Designing a minibinder for a bacterial DUF2007 protein

A leucine near the start of a helix, with an arginine and a serine on either side, marks one end of the site on this bacterial DUF2007 domain-containing protein. Beside it lie strands that mix hydrophobic and acidic side chains. The binder is a 66-residue minibinder. All structures and binding effects here are computed, and however plausible, none has been measured.

Target sequence: MALVKPETFDDKEVTMVYVVGRLSEGKRVEQILSAKAIDYAVDIEPYQSRLLGILPVKHEGIGFYVLSAQVDFCRRVLREAGLVQGLVEEDRD

Starting binder: QNPSKRKASEFSGGYSMYKAMMAVLNNPKNAEKRAEKVIKEFAESMSEDMKKMFMKEVEEVEKAAQ

A model of the two together, with the target as the first chain:
């Protein structure tokens, strides 16, 4: 059990770790995070893909958010599982 | 400016829609009919892009289950 309502995080900061443009890829993200017992929230996000690697195509996708304290771990886990296309780069604030 | 960081109040409410869509995709039985119910339920919040992506994935799941 890992998909939670955003309210579950109370006042804590969350960070987007992955964005998908296909629900089947979202299922893979979901399975990986759940296997590590990571709670995550989702929201609708802008998504851009490239037709034939060239032409940008915009549509909506799903962004996955985890507690900011867990973001580095989640990025590593997703990368190790081969989920790199939608991996959100570390934000240096 | 950076959309990657948020508080709970900043979410747009996609939880229920995503949960409903994944419930359809996780059980292929009568998935197209169940997907139509989800689309009707979320008609005001689900964009055409999202409907298109969802129905494509539903068809893939049903086909794979045959």
């Amino acid at each position: 059990m890992a998909l939670v309502k955003p309210e579950t995080f109370d006042d804590k900061e969350v960070t987007m770790v992955y964005v998908v443009g296909r629900l089947s890829e979202g299922k893979r993200v979901e399975q990986i995070l759940s296997a590590k017992a990571i709670d995550y929230a989702v929201d609708i996000e802008p998504y851009q893909s490239r037709l034939l690697g060239i032409l940008p195509v915009k549509h909506e996708g799903i962004g996955f958010y985890v507690l900011s304290a867990q973001v580095d771990f989640c990025r590593r886990v997703l990368r190790e599982a081969g989920l790199v296309q939608g991996l959100v780069e570390e934000d240096r604030d | 400016q950076n959309p990657s960081k948020r508080k709970a109040s900043e979410f747009s409410g996609g939880y229920s829609m995503y949960k409903a869509m994944m419930a359809v995709l996780n059980n292929p039985k009568n998935a197209e009919k169940r997907a139509e119910k989800v689309i009707k339920e979320f008609a005001e919040s689900m964009s055409e892009d999202m409907k298109k992506m969802f129905m494509k994935e539903v068809e893939e799941v049903e086909k794979a289950a045959q």

The binder's opening loop runs along the target's V14 and M16 and crosses its D43, while binder helices 1 and 3 meet around that leucine, target L23. Each mutant is built from the best design so far, called the template, and compared with it.

Imagine a mutant that differs from the starting binder only by K7I, at a loop lysine that grazes target D11, K12 and E13. How would its affinity compare? Predicted affinity is higher, and this mutant becomes the template. I7 grazes the same residues, while binder K5 gains packing on target T15. A β-branched side chain may favor an extended loop that lies well along the target.

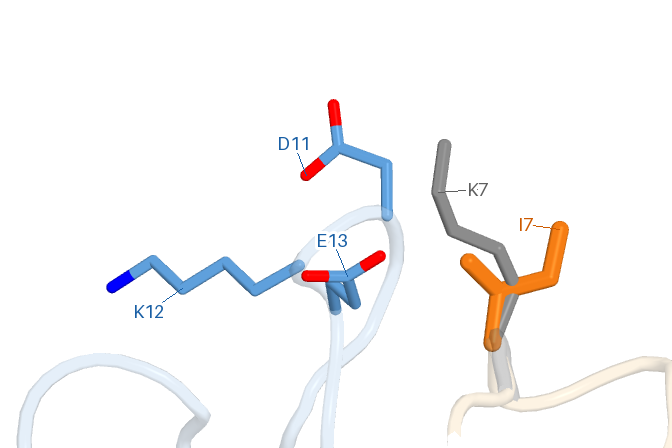
K7I beside target D11, K12 and E13, with the old side chain gray, the new one orange and target residues blue. The close-ups each come from a single predicted structure, whose polar contacts are dashed; the text goes by what most predictions agree on, which may be fewer bonds.

In helix 3, binder E57 packs on target L23 and hydrogen-bonds to target S24, including its backbone. Is binding weaker or stronger with E57R? Much weaker, by prediction, and no reliable pose emerges. Glutamate suits the backbone NH groups exposed at the start of a helix. Arginine cannot accept their hydrogen bonds, and it probably also brings positive charge near target R22.

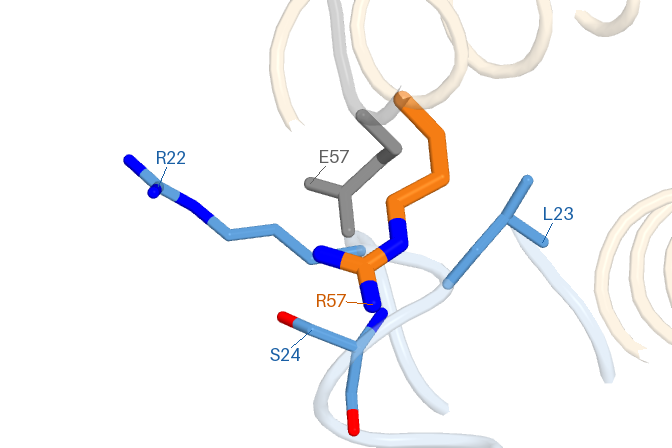
E57R overlaid on the template's pose, with target R22, L23 and S24.

Binder M21, in helix 1, rests against target L23. In which direction does M21I push binding? Nowhere much, in the model, and the template stays. I21 only brushes L23. Binder Y18 loses packing on target L23, E30 and F64, while binder D49 gains packing and a backbone hydrogen bond at target E60. These changes may offset one another.

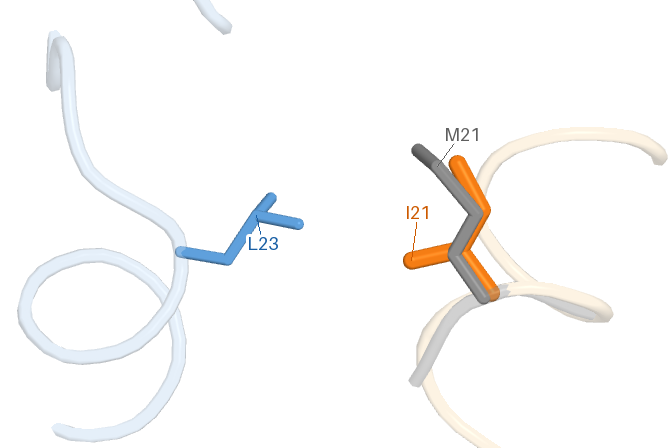
M21I next to target L23.

Which label fits E57L, which replaces the binder glutamate that packs on target L23 and bonds to S24: beneficial, detrimental or neutral? Detrimental, as computed, though less so than arginine. L57 packs on L23 and S24 but makes no hydrogen bonds, and binder Y18 loses contact with target L23 and E30. Packing alone seems a poor substitute for a hydrogen-bond acceptor here.

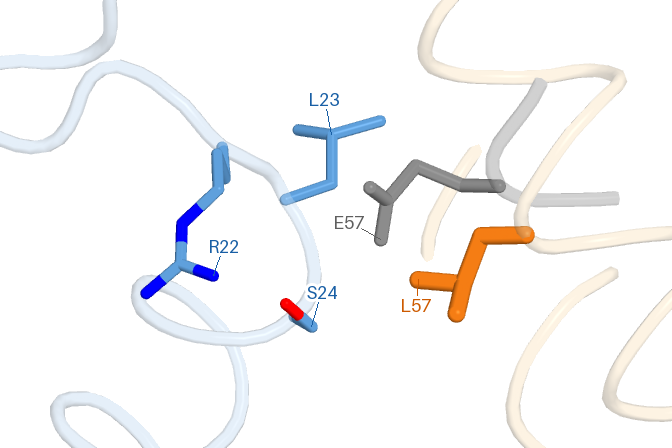
E57L with target R22, L23 and S24.

Binder S4 pairs backbone to backbone with target M16, packs on it, and hydrogen-bonds to target E90. How would affinity compare in a mutant carrying S4A? Predicted affinity is far lower, and the binder has no dependable placement. Alanine lacks the hydroxyl but could still make the backbone bond, so the contacts do not readily explain a loss this large.

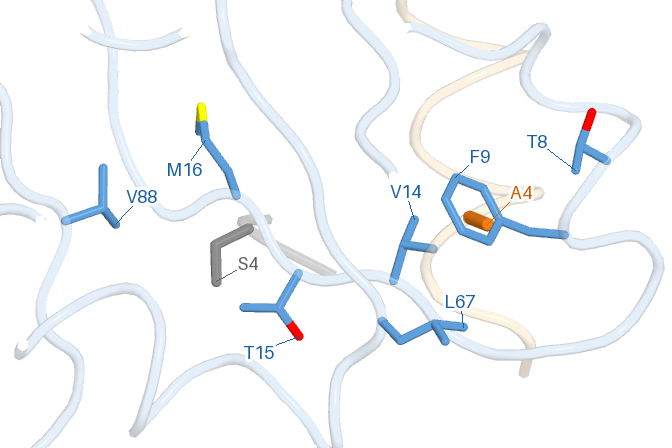
S4A overlaid on the template's pose, near target V14, T15 and M16.

Binder F11 lies across target P6, V14, A41, V42, D43 and Y65, and binder G13 just reaches D43. Is the mutant with both F11L and G13A a weaker or stronger binder? Weaker, the model predicts. L11 keeps P6, D43 and Y65 but loses the others, and A13 has no lasting contact. Binder A8 moves from target P6 to F9 and the K12 backbone, and binder I7 packs on target D11. Leucine may underfill the patch, but losing a flexible glycine could also contribute.

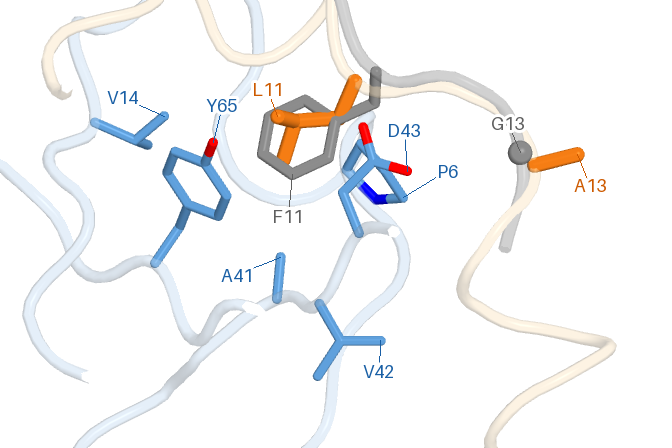
F11L and G13A with target P6, V14, A41, V42, D43 and Y65.

In helix 1, binder G14 skims target D43 and I44, and binder K19 skims target L3. Which way do G14A and K19R together push binding? Upward, in the prediction, and both swaps join the template. A14 now packs on D43 and I44, R19 packs on L3, and binder D49 gains contact with target E60. Alanine may fill a small gap and steady the helix, while arginine reaches farther than lysine. Their separate shares are unknown.

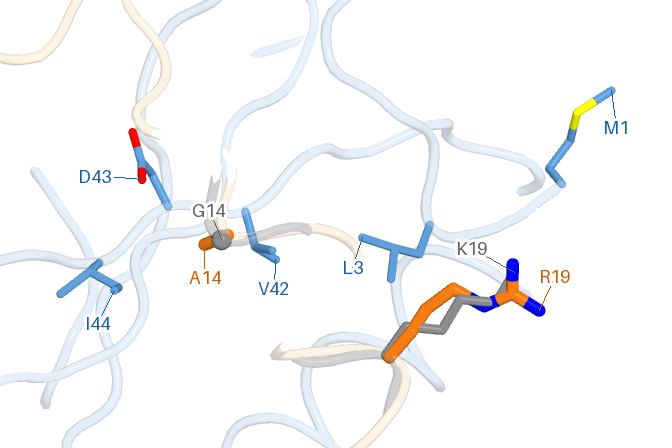
G14A and K19R with target L3, V42, D43 and I44.

Binder K5 packs on target E13 and T15, and binder M50, in helix 3, on target I44 and I62. Is the pair K5L and M50K beneficial, detrimental or neutral? The prediction is strongly detrimental, with no trustworthy pose. One swap removes a positive charge beside a glutamate, and the other puts a charge against isoleucines. Either could be costly, and this mutant cannot separate them.

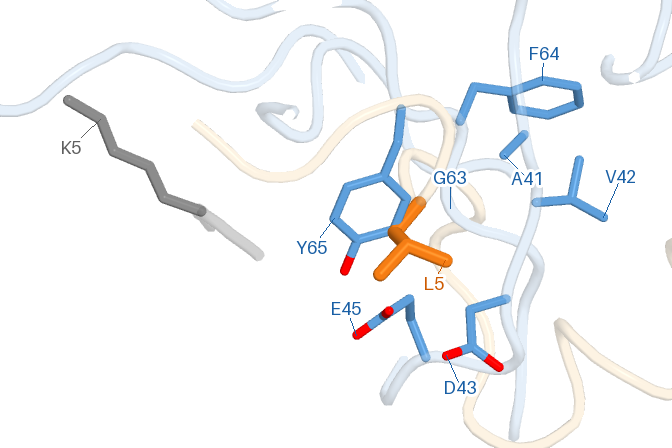
K5L overlaid on the template's pose, with target residues including D43, E45 and Y65.

Suppose the only swap is S4K, at the binder serine that packs on target M16 and pairs with its backbone. How would affinity compare? It is predicted to be higher, and K4 is carried forward. Lysine keeps both interactions with M16 and adds packing on target Y65. The hydroxyl thus appears dispensable, and the gain may come from a longer reach, which alanine lacks.

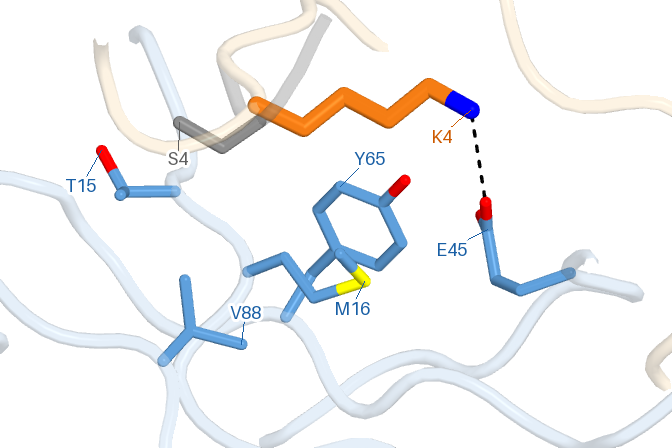
S4K with target T15, M16, E45, Y65 and V88.

Binder S12 hydrogen-bonds to target D43 through both backbone and side chain. Does S12R make binding weaker or stronger? Far weaker, as modelled. R12 holds no steady contact with the target, and binder Y18 comes away from target F64. Although arginine complements aspartate in charge, this spot seems to need a short hydroxyl held close to the backbone.

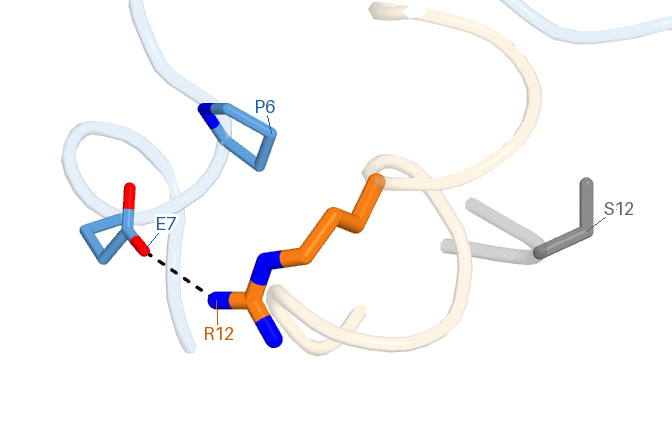
S12R near target P6 and E7, with the template overlaid on the mutant's pose.

Where does K5R push binding, given that binder K5 lies against target E13 and T15? Predicted binding stays about where it was, so lysine remains. R5 packs on E13 but no longer on T15. Both side chains are long and positive, which may be all this position needs.

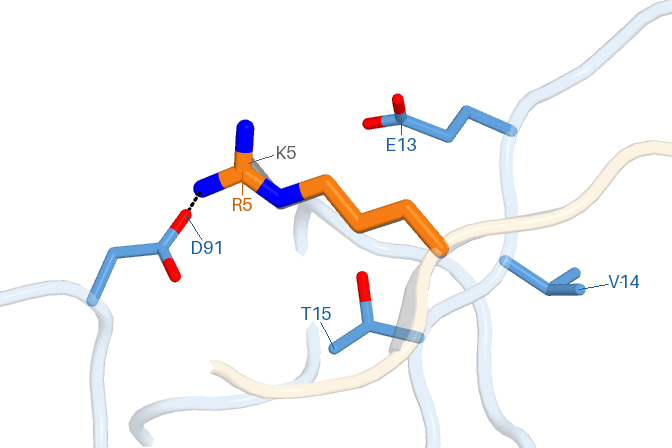
K5R with target E13, V14, T15 and D91.

What label suits M21Q, at the binder methionine that leans on target L23: beneficial, detrimental or neutral? Severely detrimental, by computation, and the model cannot settle on a pose. Glutamine is close to methionine in size but ends in a polar amide. Since isoleucine is tolerated, hydrophobic character probably matters more than shape, whether for meeting L23 or for the binder's own core.

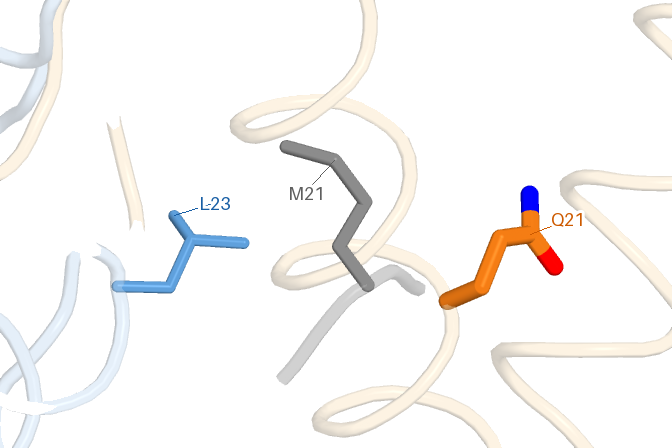
M21Q overlaid on the template's pose, beside target L23.

Picture the template with E10Q, at a binder loop residue in only faint contact with target D43. How would affinity compare? Predicted affinity is roughly unchanged, and the swap is not kept. Q10 is just as marginal. Removing a negative charge near an aspartate might seem helpful, but this side chain is probably too far away to matter.

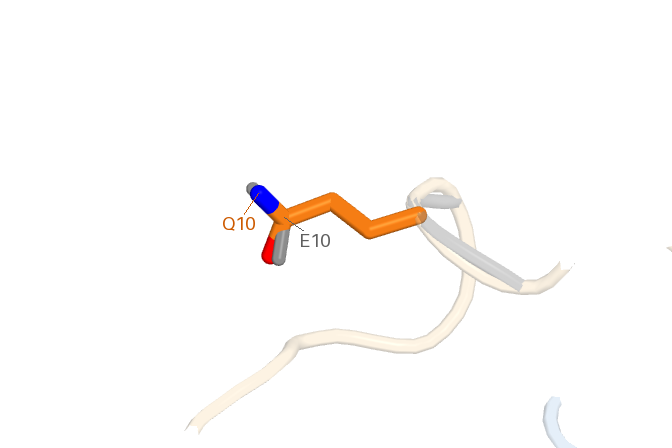
E10Q, with no target residue close enough to draw.

Binder I7 grazes target D11, K12 and E13, while binder S12 bonds to target D43. Is binding weaker or stronger with I7S and S12R together? Much weaker, the prediction says. S7 brushes only K12. R12 keeps the backbone bond to D43 and packs on target I44, but the side-chain bond is gone, and binder E57 loses its bond to the target L23 backbone. S12R alone causes a large predicted loss, so the effect of I7S is unclear.

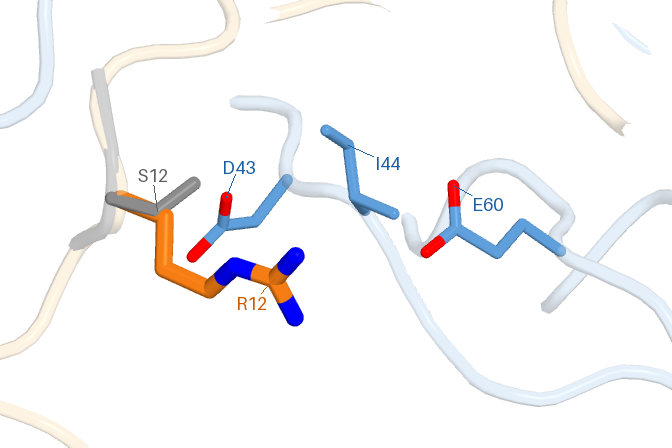
S12R in the double mutant, with target D43, I44 and E60.

In helix 3, binder M53 nestles against target G21, R22 and L23. In which direction does M53F push binding? Downward, according to the model. F53 leaves those residues for target H59, and binder M50 loses its packing on target I62. A rigid ring probably cannot follow this surface as flexible methionine does.

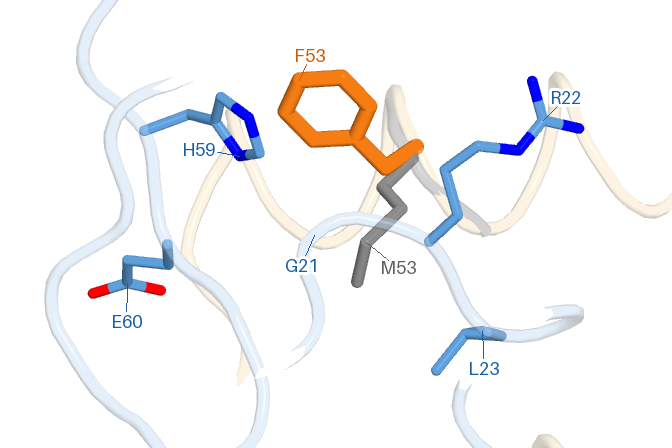
M53F with target G21, R22, L23, H59 and E60.

Binder R6 forms salt bridges with target D43 and E45, packs on and hydrogen-bonds to target Y65, and pairs with the target V14 backbone. Is R6E beneficial, detrimental or neutral? It is predicted to be highly detrimental. E6 has no stable contact with the target. Binder K5 also loses target E13, and binder M22 and E57 lose interactions with target L23. Repulsion between acidic side chains likely dislodges the loop and disturbs the wider interface.

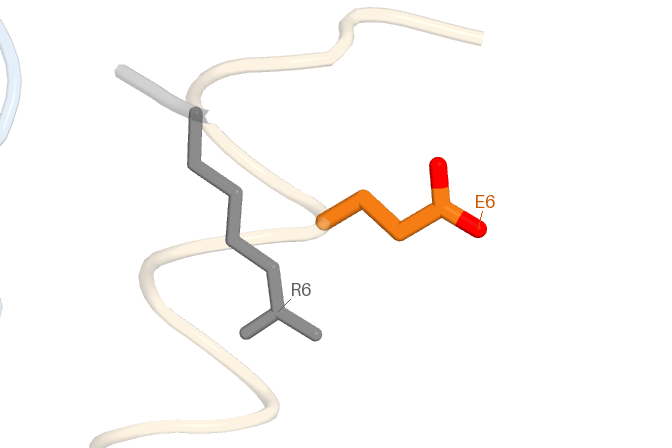
R6E with the template overlaid on the mutant's pose, and no target residue near enough to draw.

Consider a mutant differing only by Q1Y, at the binder's N-terminus, where glutamine lightly touches target D91. How would its affinity compare? Predicted affinity is lower. Y1 finds no consistent partner on the target, and losing so faint a contact does not explain the decline.

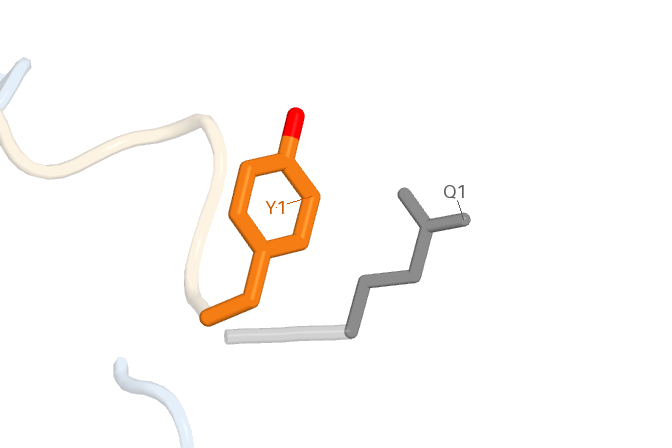
Q1Y with the template overlaid on the mutant's pose, and no target residue within drawing range.

The best design overall carries S4K, K7I, G14A and K19R. It is predicted to bind far better than the starting binder, and its interface is modelled with confidence.

Final binder: QNPKKRIASEFSGAYSMYRAMMAVLNNPKNAEKRAEKVIKEFAESMSEDMKKMFMKEVEEVEKAAQ

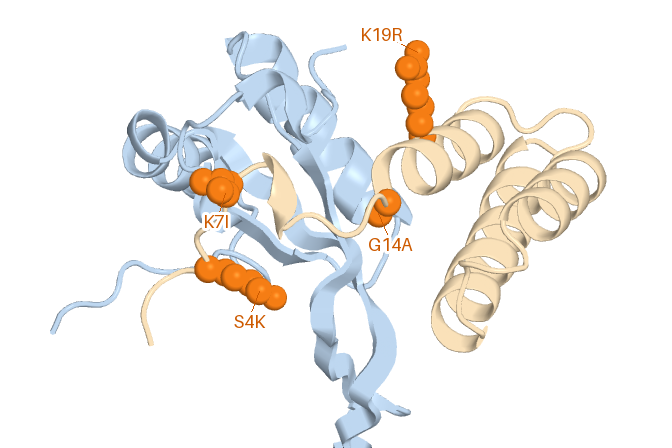
The final complex, with the target pale blue, the binder pale orange and the side chains that differ from the start as orange spheres.

Along the target's strands, the predictions favor an extended binder loop that pairs with the backbones of target V14 and M16. It does best with a long lysine at position 4 reaching target Y65, lysine or arginine at 5, and isoleucine at 7. Target D43 and E45 call for arginine at binder position 6, and D43 for a small hydroxyl at 12. Binder F11 covers the neighboring hydrophobic patch, and A14 and R19 are favored as a pair.

Around target L23, the predictions favor a hydrophobic side chain at binder position 21, flexible methionine at 53, and glutamate at 57 to accept hydrogen bonds from the start of the target's helix. Binder Y15, Y18 and M22 add broad packing, though they are untested by swaps.

The changes they disfavor are alanine at binder position 4, an acid at 6, bulky arginine at 12, polar glutamine at 21, a rigid ring at 53, arginine or leucine at 57 and, for unclear reasons, tyrosine at 1. F11L with G13A, and K5L with M50K, are also best avoided, although the evidence applies only to each pair.